# Nanobody variants against a GNAT acetyltransferase

The target is a GNAT family acetyltransferase from Pediococcus damnosus.

Target sequence: MKNLQTKNYELHFPVQSDVDILFRYRSNIEIAHSEGRIPDKSRQETAKFLTQLLSKIDAGIVNYWLISDHTKNHLGGISIWGFNQEKTEAEVGYDILPKFQGKGVISEVFPEIEQYAFTVLKLQKLSVYTSKIDILSQHILRKNHYRLIEHWIEKNLKGEPTDMFHFAKTIEEYQK

Starting nanobody, numbered sequentially along the chain: EVQLVESGGGLVQAGGSLRLSCVASGIDLKNGLSAWYRQPPGNERDWVATILGDIIVYADSVKGRFTVSRDNAKNTLYLQMNSLEPEDTATYYCWDKYNMIWGQGTLVTVSS

The predicted pose of the binder on its target:
């Protein structure tokens, strides 16, 4: 079973019947822009995405959880993805719906994902990529003792320079 | 199976050209944000270019020498590299954010 749980949240494996929940998330313009993608324009586009996501999960290419609270509100998603060929390194990605941001959701959930990454997936290194303007992500990562190991400049879709940060933690650092 | 596979790397003299391909299988690149990154030997990964639909943005270091395109019918992302310099020596990776997947890379070596 891939489901996880924290004090206040449930992390569950997506199923095809989650299409409407995912469509609300994926059609959100703010979230799509932050992810550098076009928002889904129809339920059918989301259904296709979900089918492909489930295929990637079955192939072991991504681990993806939907986050809900105990009243069944959908809050967002969190993933472990981007495995190297040896399956020793991966990345964490997450997005929280705007109305649930700043409420400590990722702060509570992130340690469980980290534990899964190092103890179940047996990763040697876990990375998170974020931008300079994502102050909340930077705070969470520093609080969890991730080290900033790389910085570079990209351009956003408007051509504006954006500072990108690569934070990482090794299994040795996790185990200390 | 779900993967991105880069090809077209090799050894080229300075001033030369190469075209890299990134073929996707089991996923759809249409409407997704895709990018090229490179990792020079012994150095960190650098961003090269990003494409989403008709929007294409490039790193300043590739200064109109590189062109990104996508063929949706072939589900393939391209990087045309012209006027290559020794500093362009790297393993080149394609990446697709929508599908959360990296390619395995193709090595480009530019000799002086």

Every structure and effect described here comes from a computed prediction, not a measurement.

## Around target E154 and L157

How does L33->R + L52->V compare with the starting design, the first baseline? Binder L33 in CDR1 and L52 in CDR2 both rest against target G36 and L157, and L52 also meets target R37 and I38.

It is predicted to underperform badly. The model cannot place the variant reliably, so its contacts are unknown. Burying a charge or shortening a well-fitted leucine could each be costly.

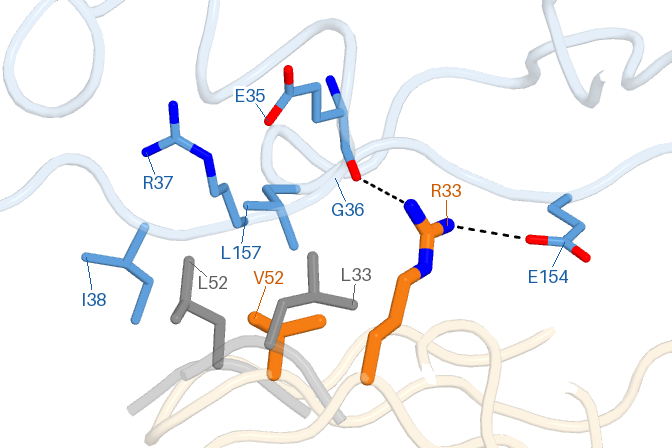
L33->R + L52->V near target G36, E154 and L157, with old side chains gray, new ones orange and target residues blue. These views use one predicted model apiece and draw its polar contacts as dashes; a bond that most other predictions lack is treated as absent in the text.

Is predicted binding up, down or flat after L33->R + V57->S? Binder V57, in CDR2, lies against target K155 and L157.

Up, and this variant becomes the baseline. R33 forms a salt bridge with target E154, while S57 touches E154 and hydrogen-bonds to the backbone of target K155. In the binder's framework, Y37 trades target E154 for Y129, and E44 gains a salt bridge with target K125. Polar partners seem to suit this strand, though neither replacement can take sole credit.

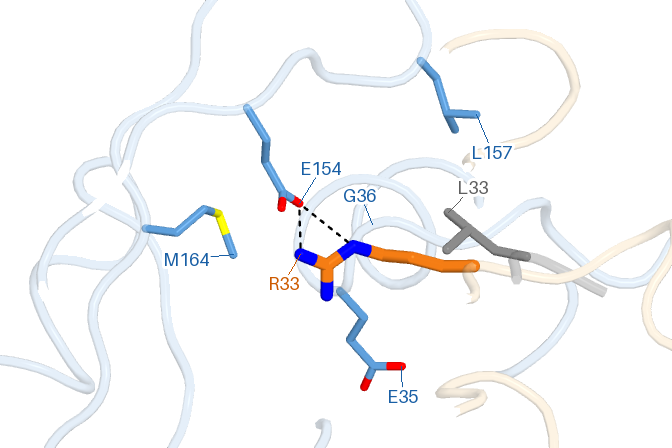
L33->R among target G36, E154 and L157.

Does N31->H + D96->Y make the binder stickier? Binder N31 in CDR1 only grazes target I38, as D96 in CDR3 does target W81.

No, it is predicted to be far less sticky, with no dependable binding arrangement. Such faint contacts do not explain the loss, though the larger rings might disturb the loops.

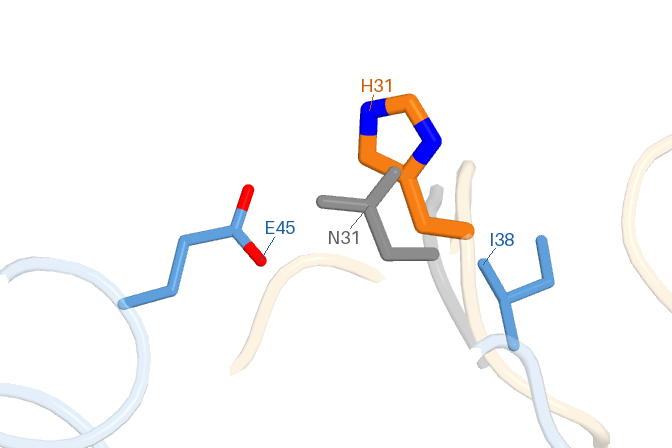
N31->H near target I38 and E45, overlaid on the baseline's pose.

Could R33->L + I55->V give a tighter hold? Binder R33 pairs with target E154, and I55 in CDR2 leans on target K155 and L157.

No, the modelled hold is much looser, and the binder's position becomes uncertain. Leucine cannot form the salt bridge and valine offers less nonpolar surface, so both may contribute.

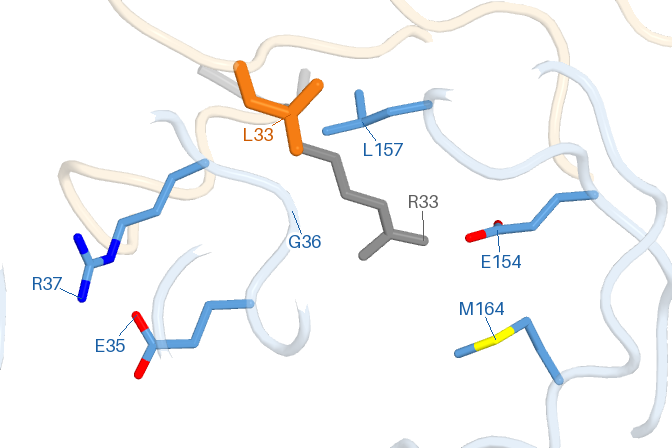
R33->L near target G36, E154 and L157.

Is it true that S57->D + D96->N binds about as well as the baseline? Binder S57 sits against target E154 and bonds to the K155 backbone, while D96 skims target W81.

False; predicted binding is far worse, and no trustworthy complex emerges. Aspartate may be repelled by target E154, or the binder may need its charge at 96.

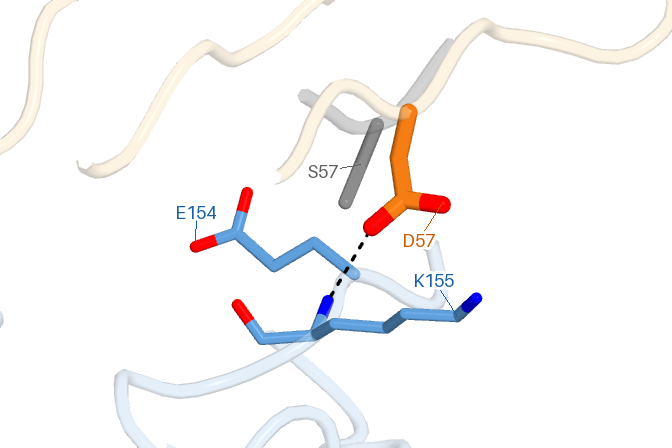
S57->D beside target E154 and K155.

How does L52->I + S57->K fare? Binder L52 now nestles against target G36, N156 and L157, and S57 keeps its bond to the target backbone.

It probably falls far short of the baseline, and its placement is unresolved. Lysine would complement the charge of target E154, but may be too long here. Isoleucine, branching nearer the backbone, may also fit poorly.

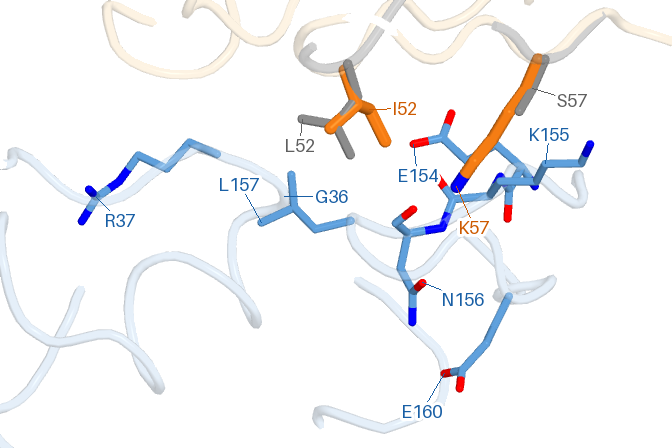
L52->I + S57->K near target G36, E154, K155 and L157, overlaid on the baseline's pose.

## CDR1, CDR3 and the target's helices

Does G26->A + D28->E move predicted binding up, down or neither? In CDR1, the backbone of binder G26 hydrogen-bonds to target Q52, and D28 forms a salt bridge with target K48.

Neither, so the baseline stays. A26 keeps the backbone bond, while E28 only brushes target K48. That salt bridge appears dispensable, at least in this pairing.

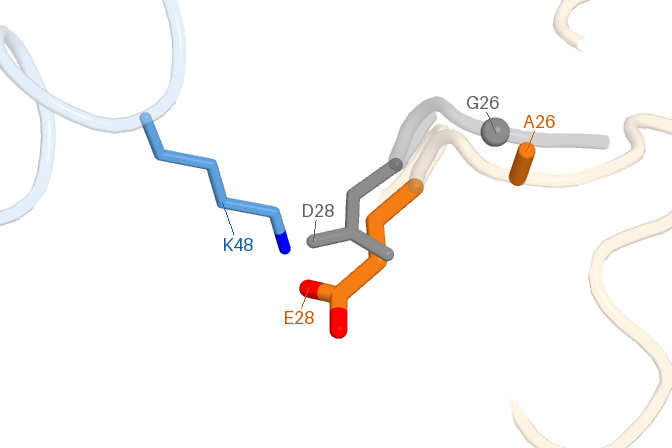
G26->A + D28->E near target K48.

Is the binder stickier with I27->P + N99->D? Binder I27 in CDR1 has no consistent target contact, and N99 in CDR3 makes a backbone hydrogen bond with target K56.

No, it is expected to be much less sticky. Yet P27 meets target Q52, D99 keeps the bond, and binder N31 and R33 gain backbone bonds to target I38 and G36. Binder Y98 does leave target R26, but the contacts hardly explain so large a drop.

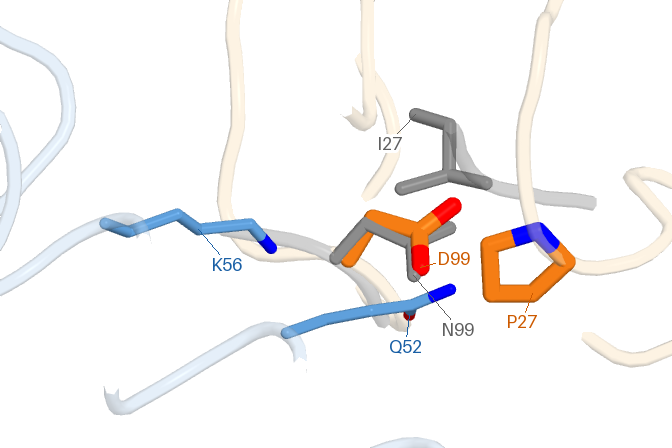
I27->P + N99->D near target Q52 and K56.

Might I55->F + D96->G tighten the grip? Binder I55 covers target K155 and L157, and D96 is at the fringe of target W81.

No, the computed grip is far looser. F55 extends its reach to target K158 and G159, but G96 has no lasting contact, and binder Y37 and Y98 lose target Y129 and R26. One possibility is that D96 supports the shape of CDR3, which glycine would loosen.

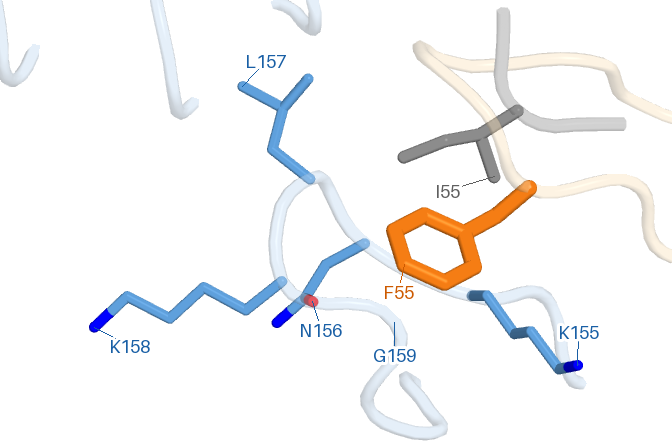
I55->F along target K155 to G159.

True or false: I55->Q + M100->F and the baseline bind about equally? Binder I55 touches target K155 and L157, while M100 in CDR3 rests on target V62, Y64 and W81.

True, as predicted, and the baseline is unchanged. Both new residues keep the old contacts, with Q55 adding target G159 and F100 adding target F49 and L53. The hydrophobic patch seems to accept a ring, though a gain from one replacement could mask a loss from the other.

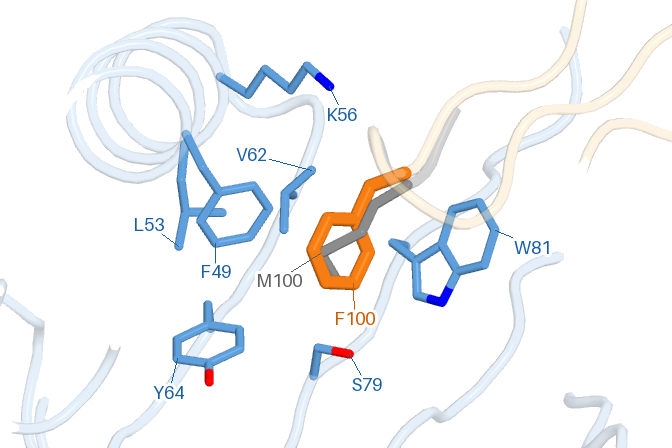
M100->F among target F49, L53, V62, Y64 and W81.

How does D28->S + Y98->M measure up? Binder D28 pairs with target K48, and Y98 in CDR3 lies against target R26.

It probably performs far worse, and the model finds no convincing fit. Since weakening the K48 contact was tolerated earlier, suspicion leans toward methionine, though serine also removes a negative charge.

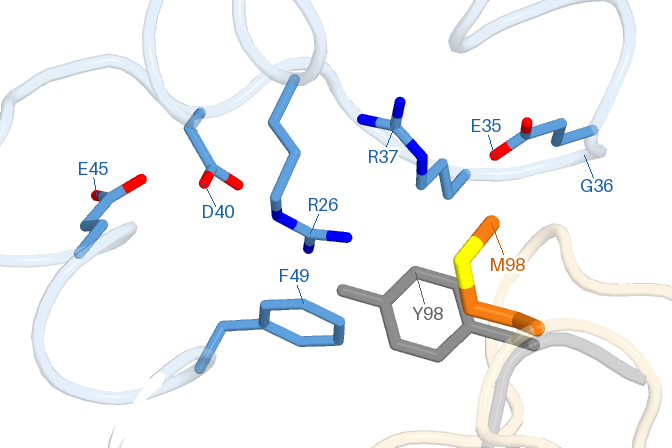
Y98->M near target R26, R37 and F49.

## CDR2 and the target's K155 strand

Up, down or flat: where does T50->Y + S57->E take predicted binding? Binder T50 in CDR2 hydrogen-bonds to target E154, which S57 also touches.

Sharply down, with no reliable docking. Tyrosine may crowd the space that threonine fits, and glutamate would put a like charge beside target E154.

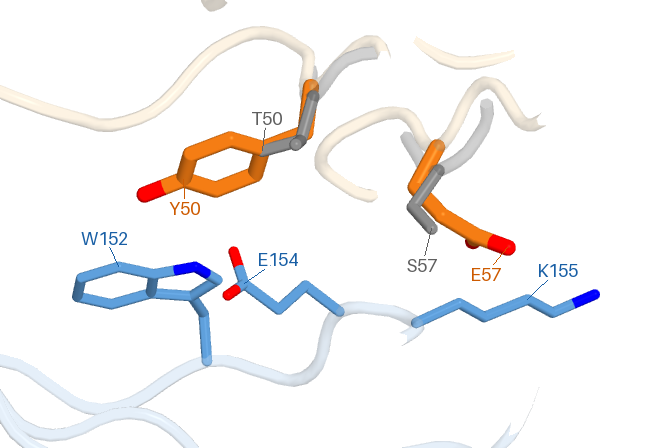
T50->Y + S57->E near target W152, E154 and K155.

Does I55->K + Y98->D add stickiness? Binder I55 sits on target K155 and L157, and Y98 on target R26.

No, the prediction is far less sticky. D98 makes a salt bridge with target R26, but K55 keeps only L157. Binder Y37 swaps target Y129 for E154, and E44 leaves target K125 for the like-charged E150. Repulsion between binder K55 and target K155 may shift the whole nanobody.

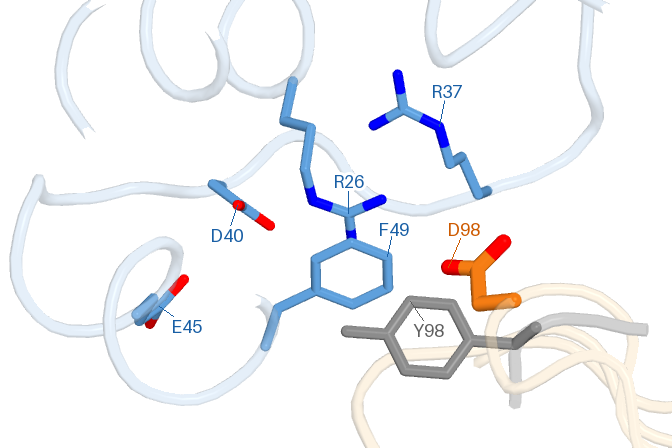
Y98->D near target R26, R37 and F49.

Could G26->S + S57->Y strengthen the hold? Binder G26 bonds through its backbone to target Q52, and S57 bonds to the backbone of target K155.

No, the modelled hold is much weaker and the orientation unclear. Position 26 already accepted alanine, so the bulky tyrosine is the likelier cause.

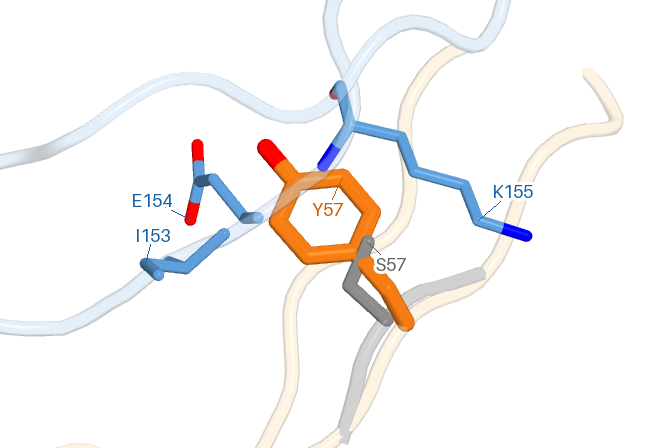
S57->Y beside target I153, E154 and K155, overlaid on the baseline's pose.

Is it true that T50->D + L52->F leaves binding about the same? Binder T50 bonds to target E154, and L52 fits among target G36, N156 and L157.

False; the variant is predicted to bind far worse and cannot be positioned with certainty. Aspartate would face another acid, and phenylalanine may overfill the leucine's niche.

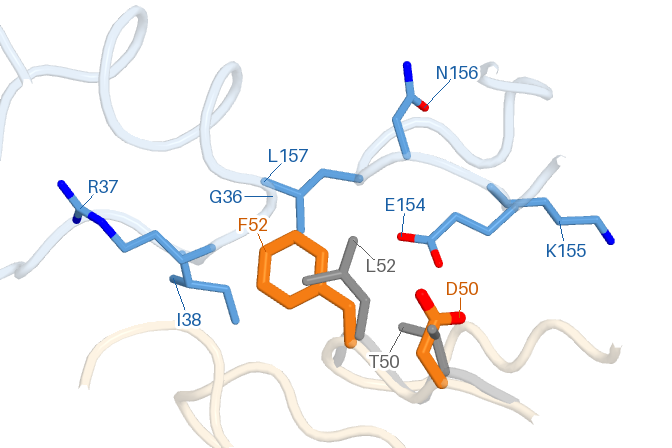
T50->D + L52->F near target G36, E154 and L157, overlaid on the baseline's pose.

How does I55->V + S57->P compare with the baseline? Both binder positions touch target K155, I55 by lying against it and S57 through a hydrogen bond.

It is expected to do far worse, without a credible bound structure. Proline lacks serine's hydroxyl and may distort the binder's strand. Valine at 55 was also in an earlier weak variant, so it may share the blame.

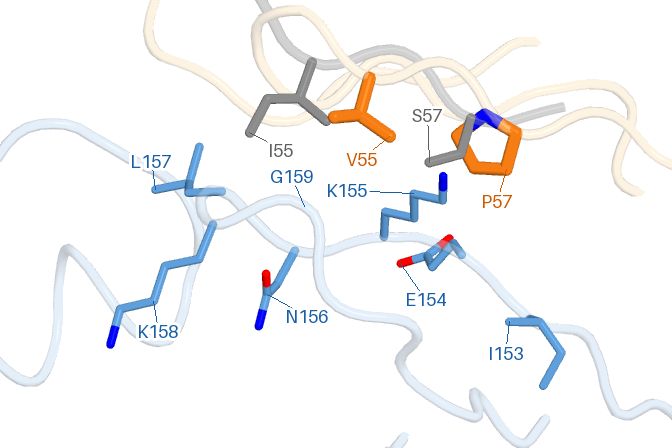
I55->V + S57->P along target I153 to G159.

## Near target Q52, R26 and W81

Is computed binding up, down or flat with G26->P + Y98->D? Binder G26 has its backbone bond to target Q52, and Y98 leans on target R26.

Up, making this the new baseline. P26 only grazes target Q52, and D98 lightly touches target R26, R37 and F49, so direct contacts do not explain the gain. Proline may stiffen CDR1, and aspartate may suit the nearby arginines. The earlier drop with D98 now looks more attributable to binder K55, although neither replacement here appears alone.

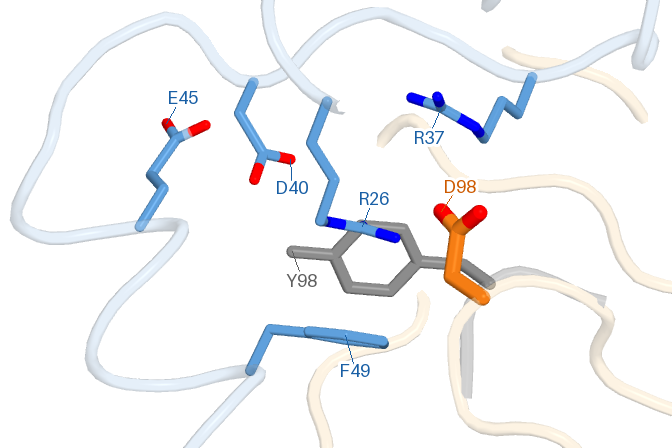
Y98->D near target R26, R37 and F49.

Would N31->D + M100->Q make the binder stickier? Binder N31 now rests on target I38, and M100 on target V62, Y64 and W81.

No, it is predicted to be far less sticky, and its location on the target is doubtful. Both replacements put more polar groups against hydrophobic surfaces, which plausibly accounts for the loss.

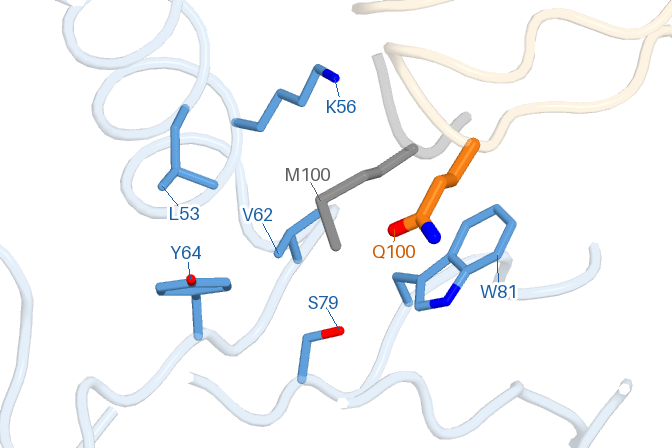
M100->Q near target V62, Y64 and W81.

## What the target wants

The best design carries G26->P + L33->R + V57->S + Y98->D. It is predicted to bind far better than the start, with a confidently modelled interface.

Final sequence: EVQLVESGGGLVQAGGSLRLSCVASPIDLKNGRSAWYRQPPGNERDWVATILGDIISYADSVKGRFTVSRDNAKNTLYLQMNSLEPEDTATYYCWDKDNMIWGQGTLVTVSS

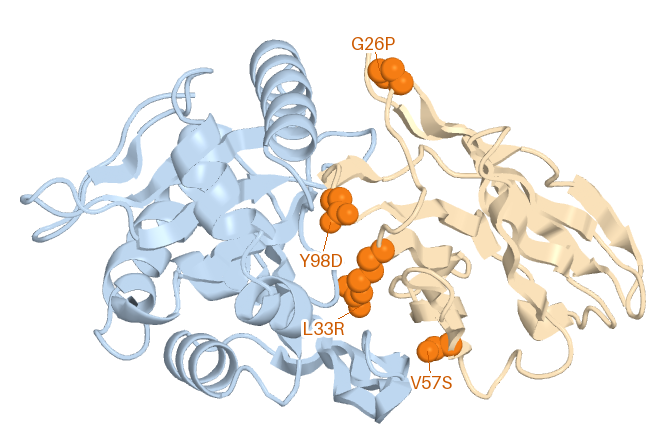
The whole final complex, with the target pale blue, the binder pale orange and side chains that differ from the start as orange spheres.

The predictions favor surrounding target E154 with a positive charge at binder position 33 and small hydroxyl side chains at 50 and 57. They favor leucine at binder 52 beside target L157, and isoleucine, or perhaps glutamine, at 55. In CDR3, they favor a hydrophobic residue at 100 against target V62, Y64 and W81, alongside binder W95. Proline at 26 and aspartate at 98 are favored as a pair. The binder's framework also carries part of the modelled interface, with Y37 and W47 on target W152, E44 paired with target K125, and W102 bonded to target E91.

The predictions argue against acids or bulk at binder 50 and 57, lysine or proline at 57, lysine or valine at 55, glutamine at 100, and replacing L52 or D96. Because every variant changes two residues, each of these preferences remains an inference.